The target is a TetR family transcriptional regulator from Eubacteriales, possibly a single domain of it.

Target sequence: MPEQLFYELDIDKRNRIIDAGLREFAEQSYNEASTNRIVKAAGIGKGSLFKYFKNKEDFYFYVLDSLIADLVEDVKDDISSLKGDIFDIIIGYAEIEFNWHMNNPDKYKLMKRAFIEDNSVMFQKTMDRYREAGNLMYYNLLKDADTVRLKPANDKLINVLKWIIEGYNNDFNKKIDAFADIDDMKKMYIKELKEYMEIIKKGIYK

Starting nanobody, numbered sequentially like the target: DVQLVESGGGLVQPGGSLRLSCAASESFFIFFEIAWYRQGPGEQRELVAVIAFFGSVVYADSVKGRFTISRDNAKNMVYLLMSNLRPEDTAVYYCNRDHRGPWGQGTQVTVSS

Modelled complex:
């Protein structure tokens, strides 16, 4: 959590500091990320970062919080327009998020490093920090899903869907470099996700 | 932008308490940093408190130990519990998302004997 002094900076300076952090943490592991490179890129003096943030970990999580807020701000209206059953909504959400990642490659690089890759100390702290937010996001996404043919979602179903989507995204991430065309990559991503969701859909009776 | 509505202001004696409320109409409210500001007569708007989604908080030095900011993510609400109120706390209080978006009408707090 930033100190009061950070919130007293003008918005442009705050954004430069956040963006400098985003780029450094996207390019480096947490342990290798350099606060000296961050302050240089942000155009602030050495030591000024720690006037705003208690330590590197507090700054890292503020950058991640800001990254998630940016994603949500950019996509919330599209998400609110999604309709259909739980699987229609999940597939629609996946497409919206895919497009956001492709239009925001630096932000996607940090998202992938923070939420998809590796079992470092920071990964577990990251999962613990965002677990409740993830659960509420899925709940809010699915609470108005059409239930004509499917029972309403519950906590167990939400967790199962999250685990499958997380694993699918991790597996698909290994294939990204094999695609020459972003449109072909998107088509394959959505096609295979639909196939996995169809398997699950056949197992859920009302 | 999220529409935020402030409420809970009123007249209170020095040393008294009030709880202000900030309500959002938008379901993704929980992902945003929310802050309370205040503006006294003839003064600039100043930061009072900030709360992140995860409950981390920052207070202005003038209110530390007297004010408590909290959030109820299920209800899309942020609260400012003001205790041991002083005449200098008299202001219109505003809530705002990430220091952005349109300012609401605010809620008046008046501390007088």

Every structure and binding outcome here is computed, and none is measured.

Q: What does V58I + H99I do to the starting nanobody, the first baseline?

A: Predicted affinity holds steady, so neither change is kept. In CDR2, Ile58 retains valine's contacts with target Met1 and Gln4 but loses Tyr7. In CDR3, Ile99 adds target Ile11 to histidine's contact with Arg14. Elsewhere, binder Ser27 gains a hydrogen bond to target Lys143 and binder Phe54 leaves target Ala133, so gains and losses may cancel.

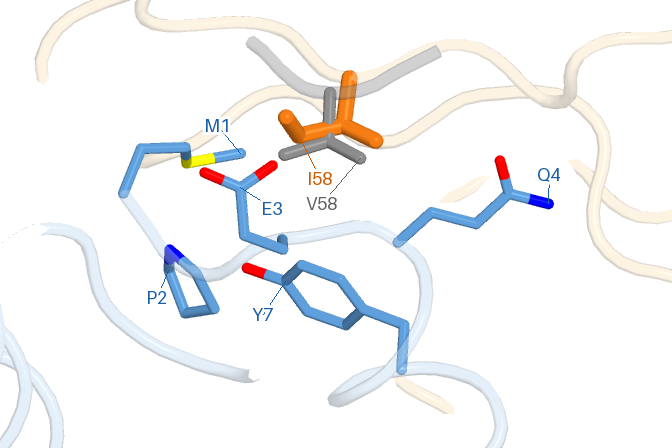
V58I beside target Met1, Gln4 and Tyr7, with the old side chain gray, the new one orange and target residues blue. The close-ups each come from a single predicted structure, whose polar contacts are dashed; the discussion ignores those that don't recur across predictions.

Q: How does V57S in CDR2 compare with the baseline?

A: It comes out ahead in the prediction and becomes the baseline. Valine and serine both only graze target Met1, so the contacts do not explain the gain. A small polar side chain may simply suit a position so little engaged with the target.

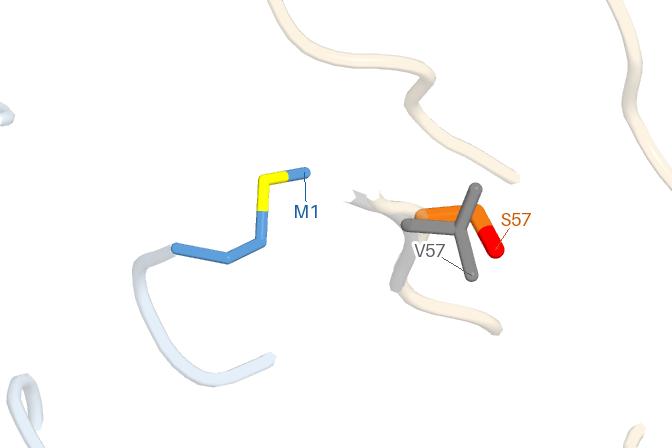
V57S near target Met1.

Q: What happens with S27R in CDR1?

A: Computed binding is about level, and Ser27 stays. Serine's backbone hydrogen-bonds to target Asn140, whereas arginine bonds to that residue's backbone and forms a salt bridge with target Asp144. Exposed ion pairs often earn little because water competes for both charges, which may apply here.

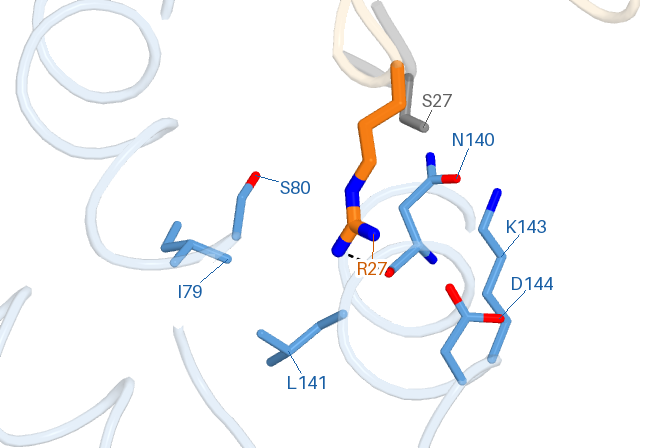
S27R with target Asn140, Lys143 and Asp144.

Q: How does F53W in CDR2 fare?

A: It ties with the baseline by the score and is not kept. Both rings pack against target Tyr130 and Ala133, but tryptophan trades Ile68 for Asp65. The site seems to accommodate extra bulk without rewarding it.

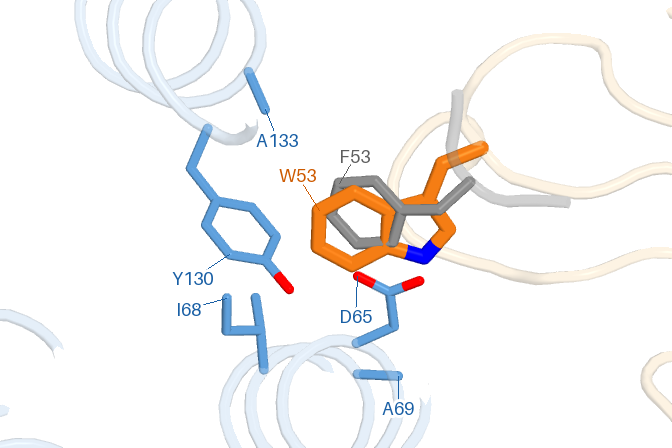
F53W among target Asp65, Ile68, Tyr130 and Ala133.

Q: What is the effect of F32L + V58K?

A: Predicted affinity falls sharply, and the baseline stands. In CDR1, Phe32 lies against target Ala69, Val72 and Glu73, where the smaller leucine makes no lasting contact. Lys58 gains a salt bridge with target Glu3 but gives up valine's packing on Gln4 and Tyr7. Either loss of packing could be responsible.

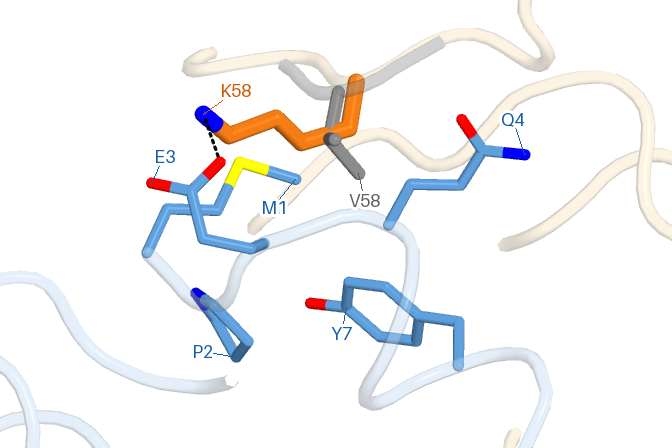
V58K with target Met1, Glu3, Gln4 and Tyr7.

Q: Where does F31V + V50M land?

A: It comes out far behind in the prediction and is dropped. Phe31 in CDR1 spans hydrophobic target residues Ile68, Val72 and Met137, while valine reaches only Val72. In CDR2, Met50 keeps target Tyr7 but loses Met1. Binder Phe53 also shifts from target Tyr130 and Ala133 to Tyr62 and Ser66, suggesting a wider disturbance that either change could cause.

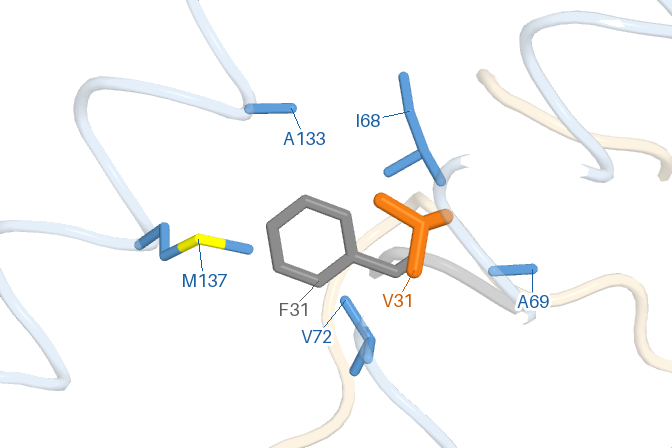
F31V facing target Ile68, Val72 and Met137.

Q: What about V50M + F53L?

A: Computed binding goes down steeply, so the baseline is unchanged. Met50 touches target Met1 and Tyr7, just as valine does. Leu53 loses phenylalanine's packing on target Ile68, Tyr130 and Ala133 and merely brushes Asp65 and Tyr130. That is the visible loss, but this pair cannot establish the cause.

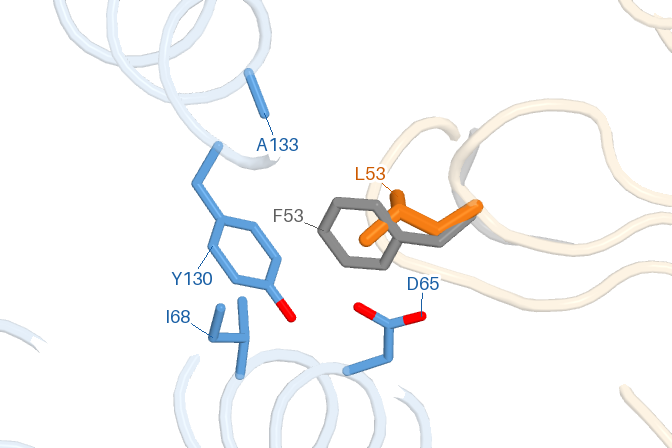
F53L, made alongside V50M, with target Asp65, Ile68, Tyr130 and Ala133.

Q: What does F53L do alone?

A: Predicted affinity barely moves, and Phe53 stays. Leucine packs on target Tyr130 and gives up Ile68 and Ala133 at no clear cost. This points to V50M, alone or in combination, as the previous design's problem. Its longer side chain may fit poorly even while touching the same target residues.

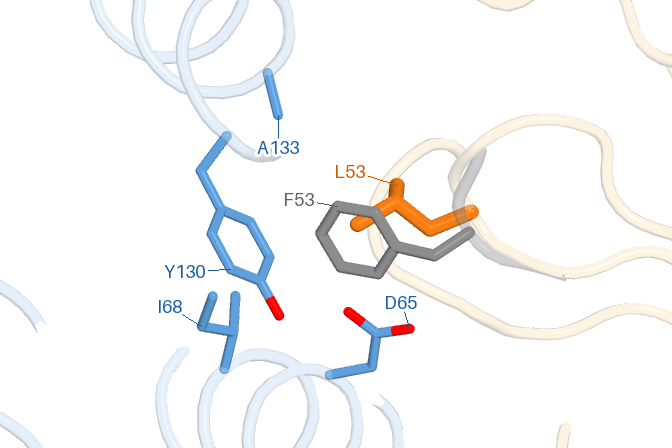
F53L alone, with target Asp65, Ile68, Tyr130 and Ala133.

Q: How does S27T + F54W compare?

A: The prediction puts it level with the baseline, and neither change carries forward. Thr27 preserves the backbone hydrogen bond to target Asn140, which needs no particular side chain. In CDR2, Trp54 keeps phenylalanine's contact with target Arg129, swaps Tyr130 for Met1 and hydrogen-bonds to Asp65. Binder Arg97 also comes near target Lys76, and these like charges may offset any gain.

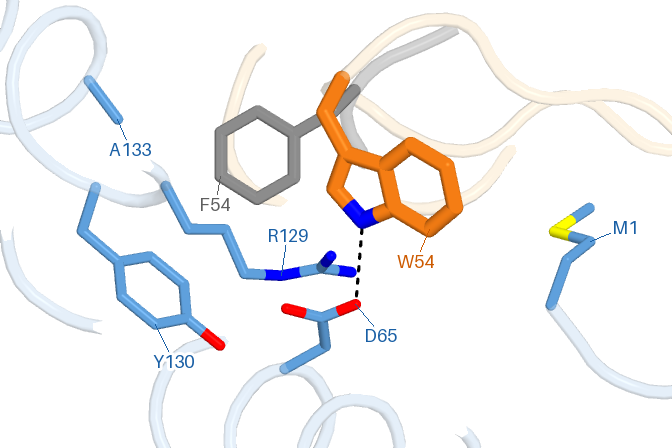
F54W with target Met1, Asp65, Arg129 and Tyr130.

Q: What comes of I30H + D98V?

A: This design is superior by the score and becomes the baseline. In CDR1, His30 keeps isoleucine's packing on target Leu136, adds Ala133 and hydrogen-bonds to the Ala133 backbone. In CDR3, Asp98 only skims target Ile11 and Arg14, whereas valine packs against the ring of Tyr7. Binder Ser27 also settles against target Asn140. Both the new polar bond and the nonpolar packing plausibly help, but their shares are unknown.

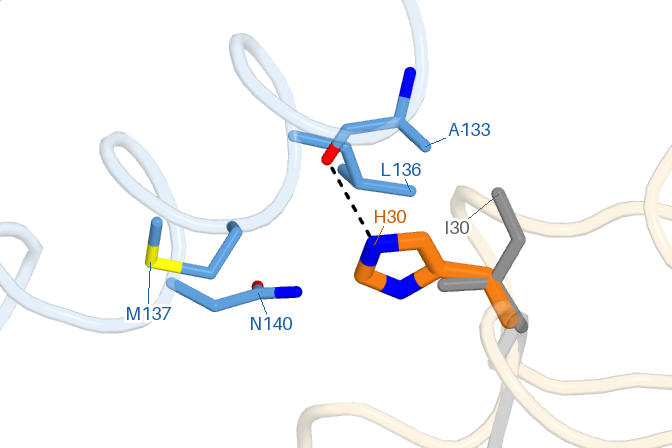
I30H with target Ala133, Leu136, Met137 and Asn140.

Q: What follows from F54V + H99G?

A: Computed binding goes up, and both changes join the baseline. Val54 keeps target Arg129 but loses Tyr130, and Gly99 gives up most of histidine's contact with target Ile11. Other binder residues gain packing on the target: Phe32 on Glu73, Phe53 on Ile68 and Arg100 on Ile11. Less bulk, or glycine's flexibility, may let the loops seat better, though neither change is tested alone.

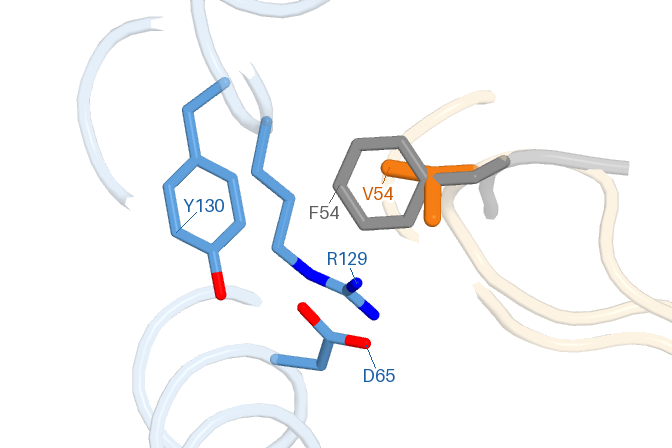
F54V with target Asp65, Arg129 and Tyr130.

Q: How does S27E + Y59F perform?

A: Predicted affinity stays about the same, so both changes are set aside. Glu27 retains serine's packing and backbone bond with target Asn140 and adds a salt bridge to Lys143. In CDR2, tyrosine and phenylalanine at 59 both scarcely reach target Gln4. As with Arg27, an added ion pair brings no evident benefit.

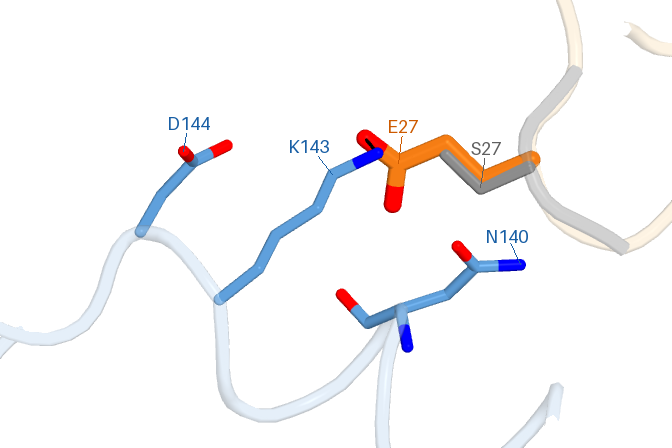
S27E with target Asn140, Lys143 and Asp144.

Q: What is the result of F31L + F32Y?

A: It is roughly even by the score, and both phenylalanines stay. Leu31 holds target Ile68 and Val72 but loses Ala133 and Met137. Tyr32 holds target Ala69 and Val72 but loses Glu73. Covering the nonpolar patch around Val72 with a sizeable side chain and a ring may be enough.

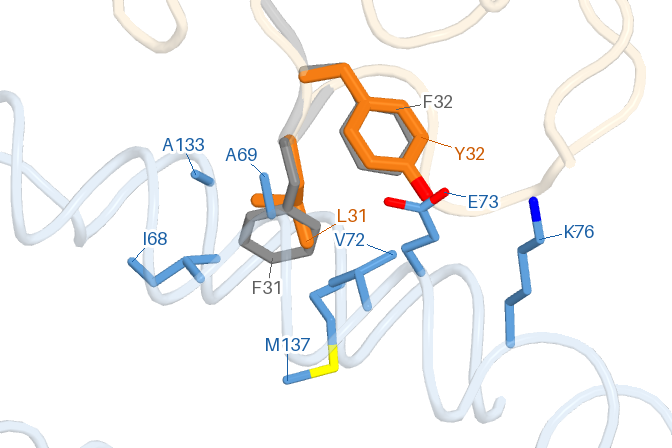
F31L + F32Y with target Ile68, Ala69, Val72, Glu73, Ala133 and Met137.

Q: What does Y59E do?

A: Computed binding is essentially unchanged, and Tyr59 remains. Glutamate, like tyrosine, only brushes target Gln4, although the backbone of binder framework residue Asp61 gains a hydrogen bond to it. Position 59 appears too peripheral for its chemistry to matter much.

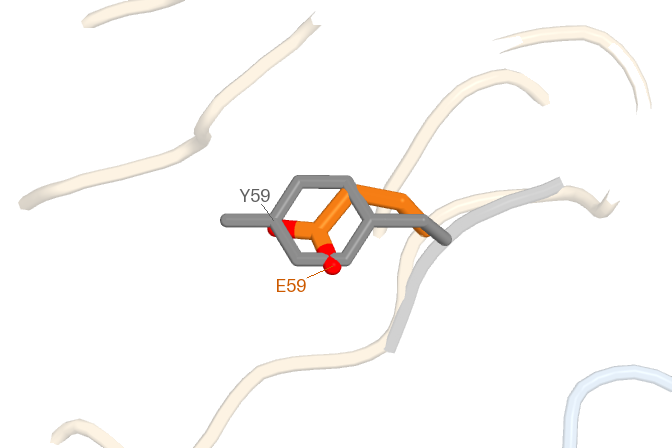
Y59E, with no target residue near enough to be drawn.

Q: How does A52S in CDR2 turn out?

A: The prediction shows no real difference, so Ala52 stays. Both small side chains pack on target Met1, and the added hydroxyl finds no hydrogen bond to the target. Binder Phe32 loses target Glu73, apparently at little cost.

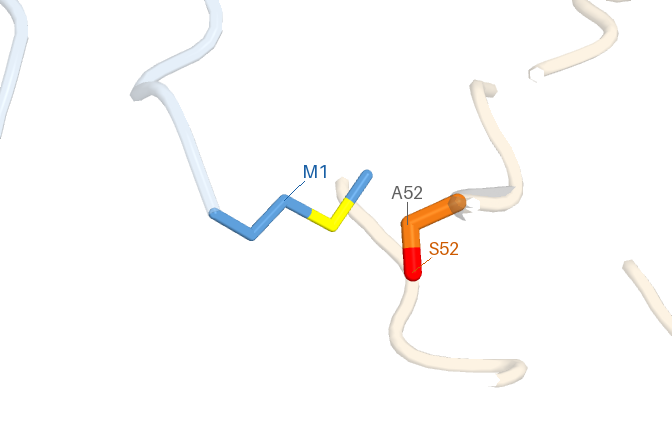
A52S beside target Met1.

Q: What happens with V50Y + R97M?

A: The design is far inferior by the score and is discarded. Tyr50 still touches target Met1 and Tyr7, but in CDR3, Met97 loses arginine's salt bridge with target Glu73 and has no stable contact. Binder Arg100 moves from target Ile11 to Ala69, Glu73 and a salt bridge with Asp70. Binder Val58 leaves target Tyr7, and binder Val98 loses its backbone bond to target Arg14. Crowding at 50, the missing charge at 97, or both could drive this rearrangement.

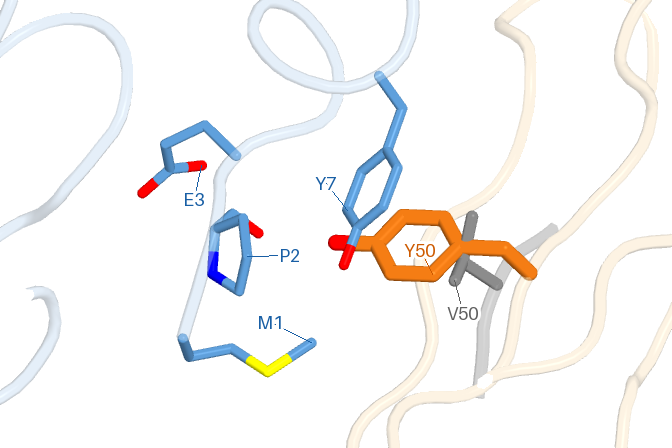
V50Y with target Met1, Pro2, Glu3 and Tyr7.

The best design overall carries I30H + F54V + V57S + D98V + H99G. It comes out far ahead of the start in the prediction, with a confidently modelled interface.

Final sequence: DVQLVESGGGLVQPGGSLRLSCAASESFFHFFEIAWYRQGPGEQRELVAVIAFVGSSVYADSVKGRFTISRDNAKNMVYLLMSNLRPEDTAVYYCNRVGRGPWGQGTQVTVSS

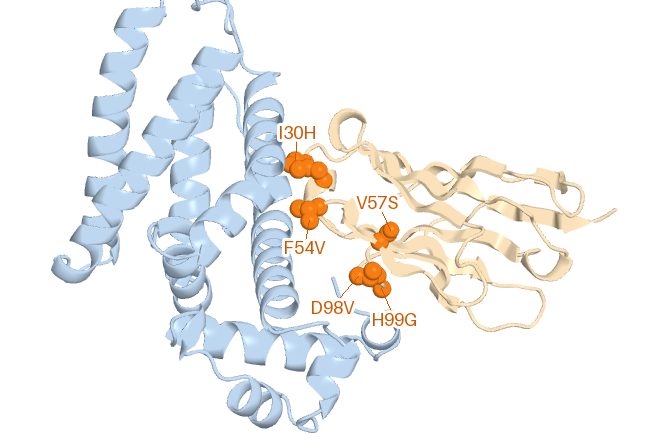
The whole final complex, with the target pale blue, the binder pale orange and side chains that differ from the start as orange spheres.

The predictions favor a binder that covers the target's helical surface around Ile68, Val72, Ala133 and Met137 with large hydrophobic side chains, here Phe28, Phe31, Phe32 and Phe53. Leucine is tolerated at 31 together with tyrosine at 32, and leucine or tryptophan at 53. Histidine at 30 supplies both packing and a bond to the target's Ala133 backbone.

Around target Met1 and Tyr7, the favored designs use compact nonpolar residues: Val50, Ala52, Val58 and Val98. Binder Glu33, never varied, hydrogen-bonds to target Tyr7 and Tyr62, while binder Arg97 pairs with target Glu73. The best design also has small residues at 54, 57 and 99.

The predictions argue most consistently against enlarging Val50, since every design that does so falls far behind, though always with a second change. Valine at 31, leucine at 32, lysine at 58 and methionine at 97 are also suspect, each seen only in a poorly performing pair. Added charges at 27 or 59 and bigger rings at 53 or 54 bring no predicted gain.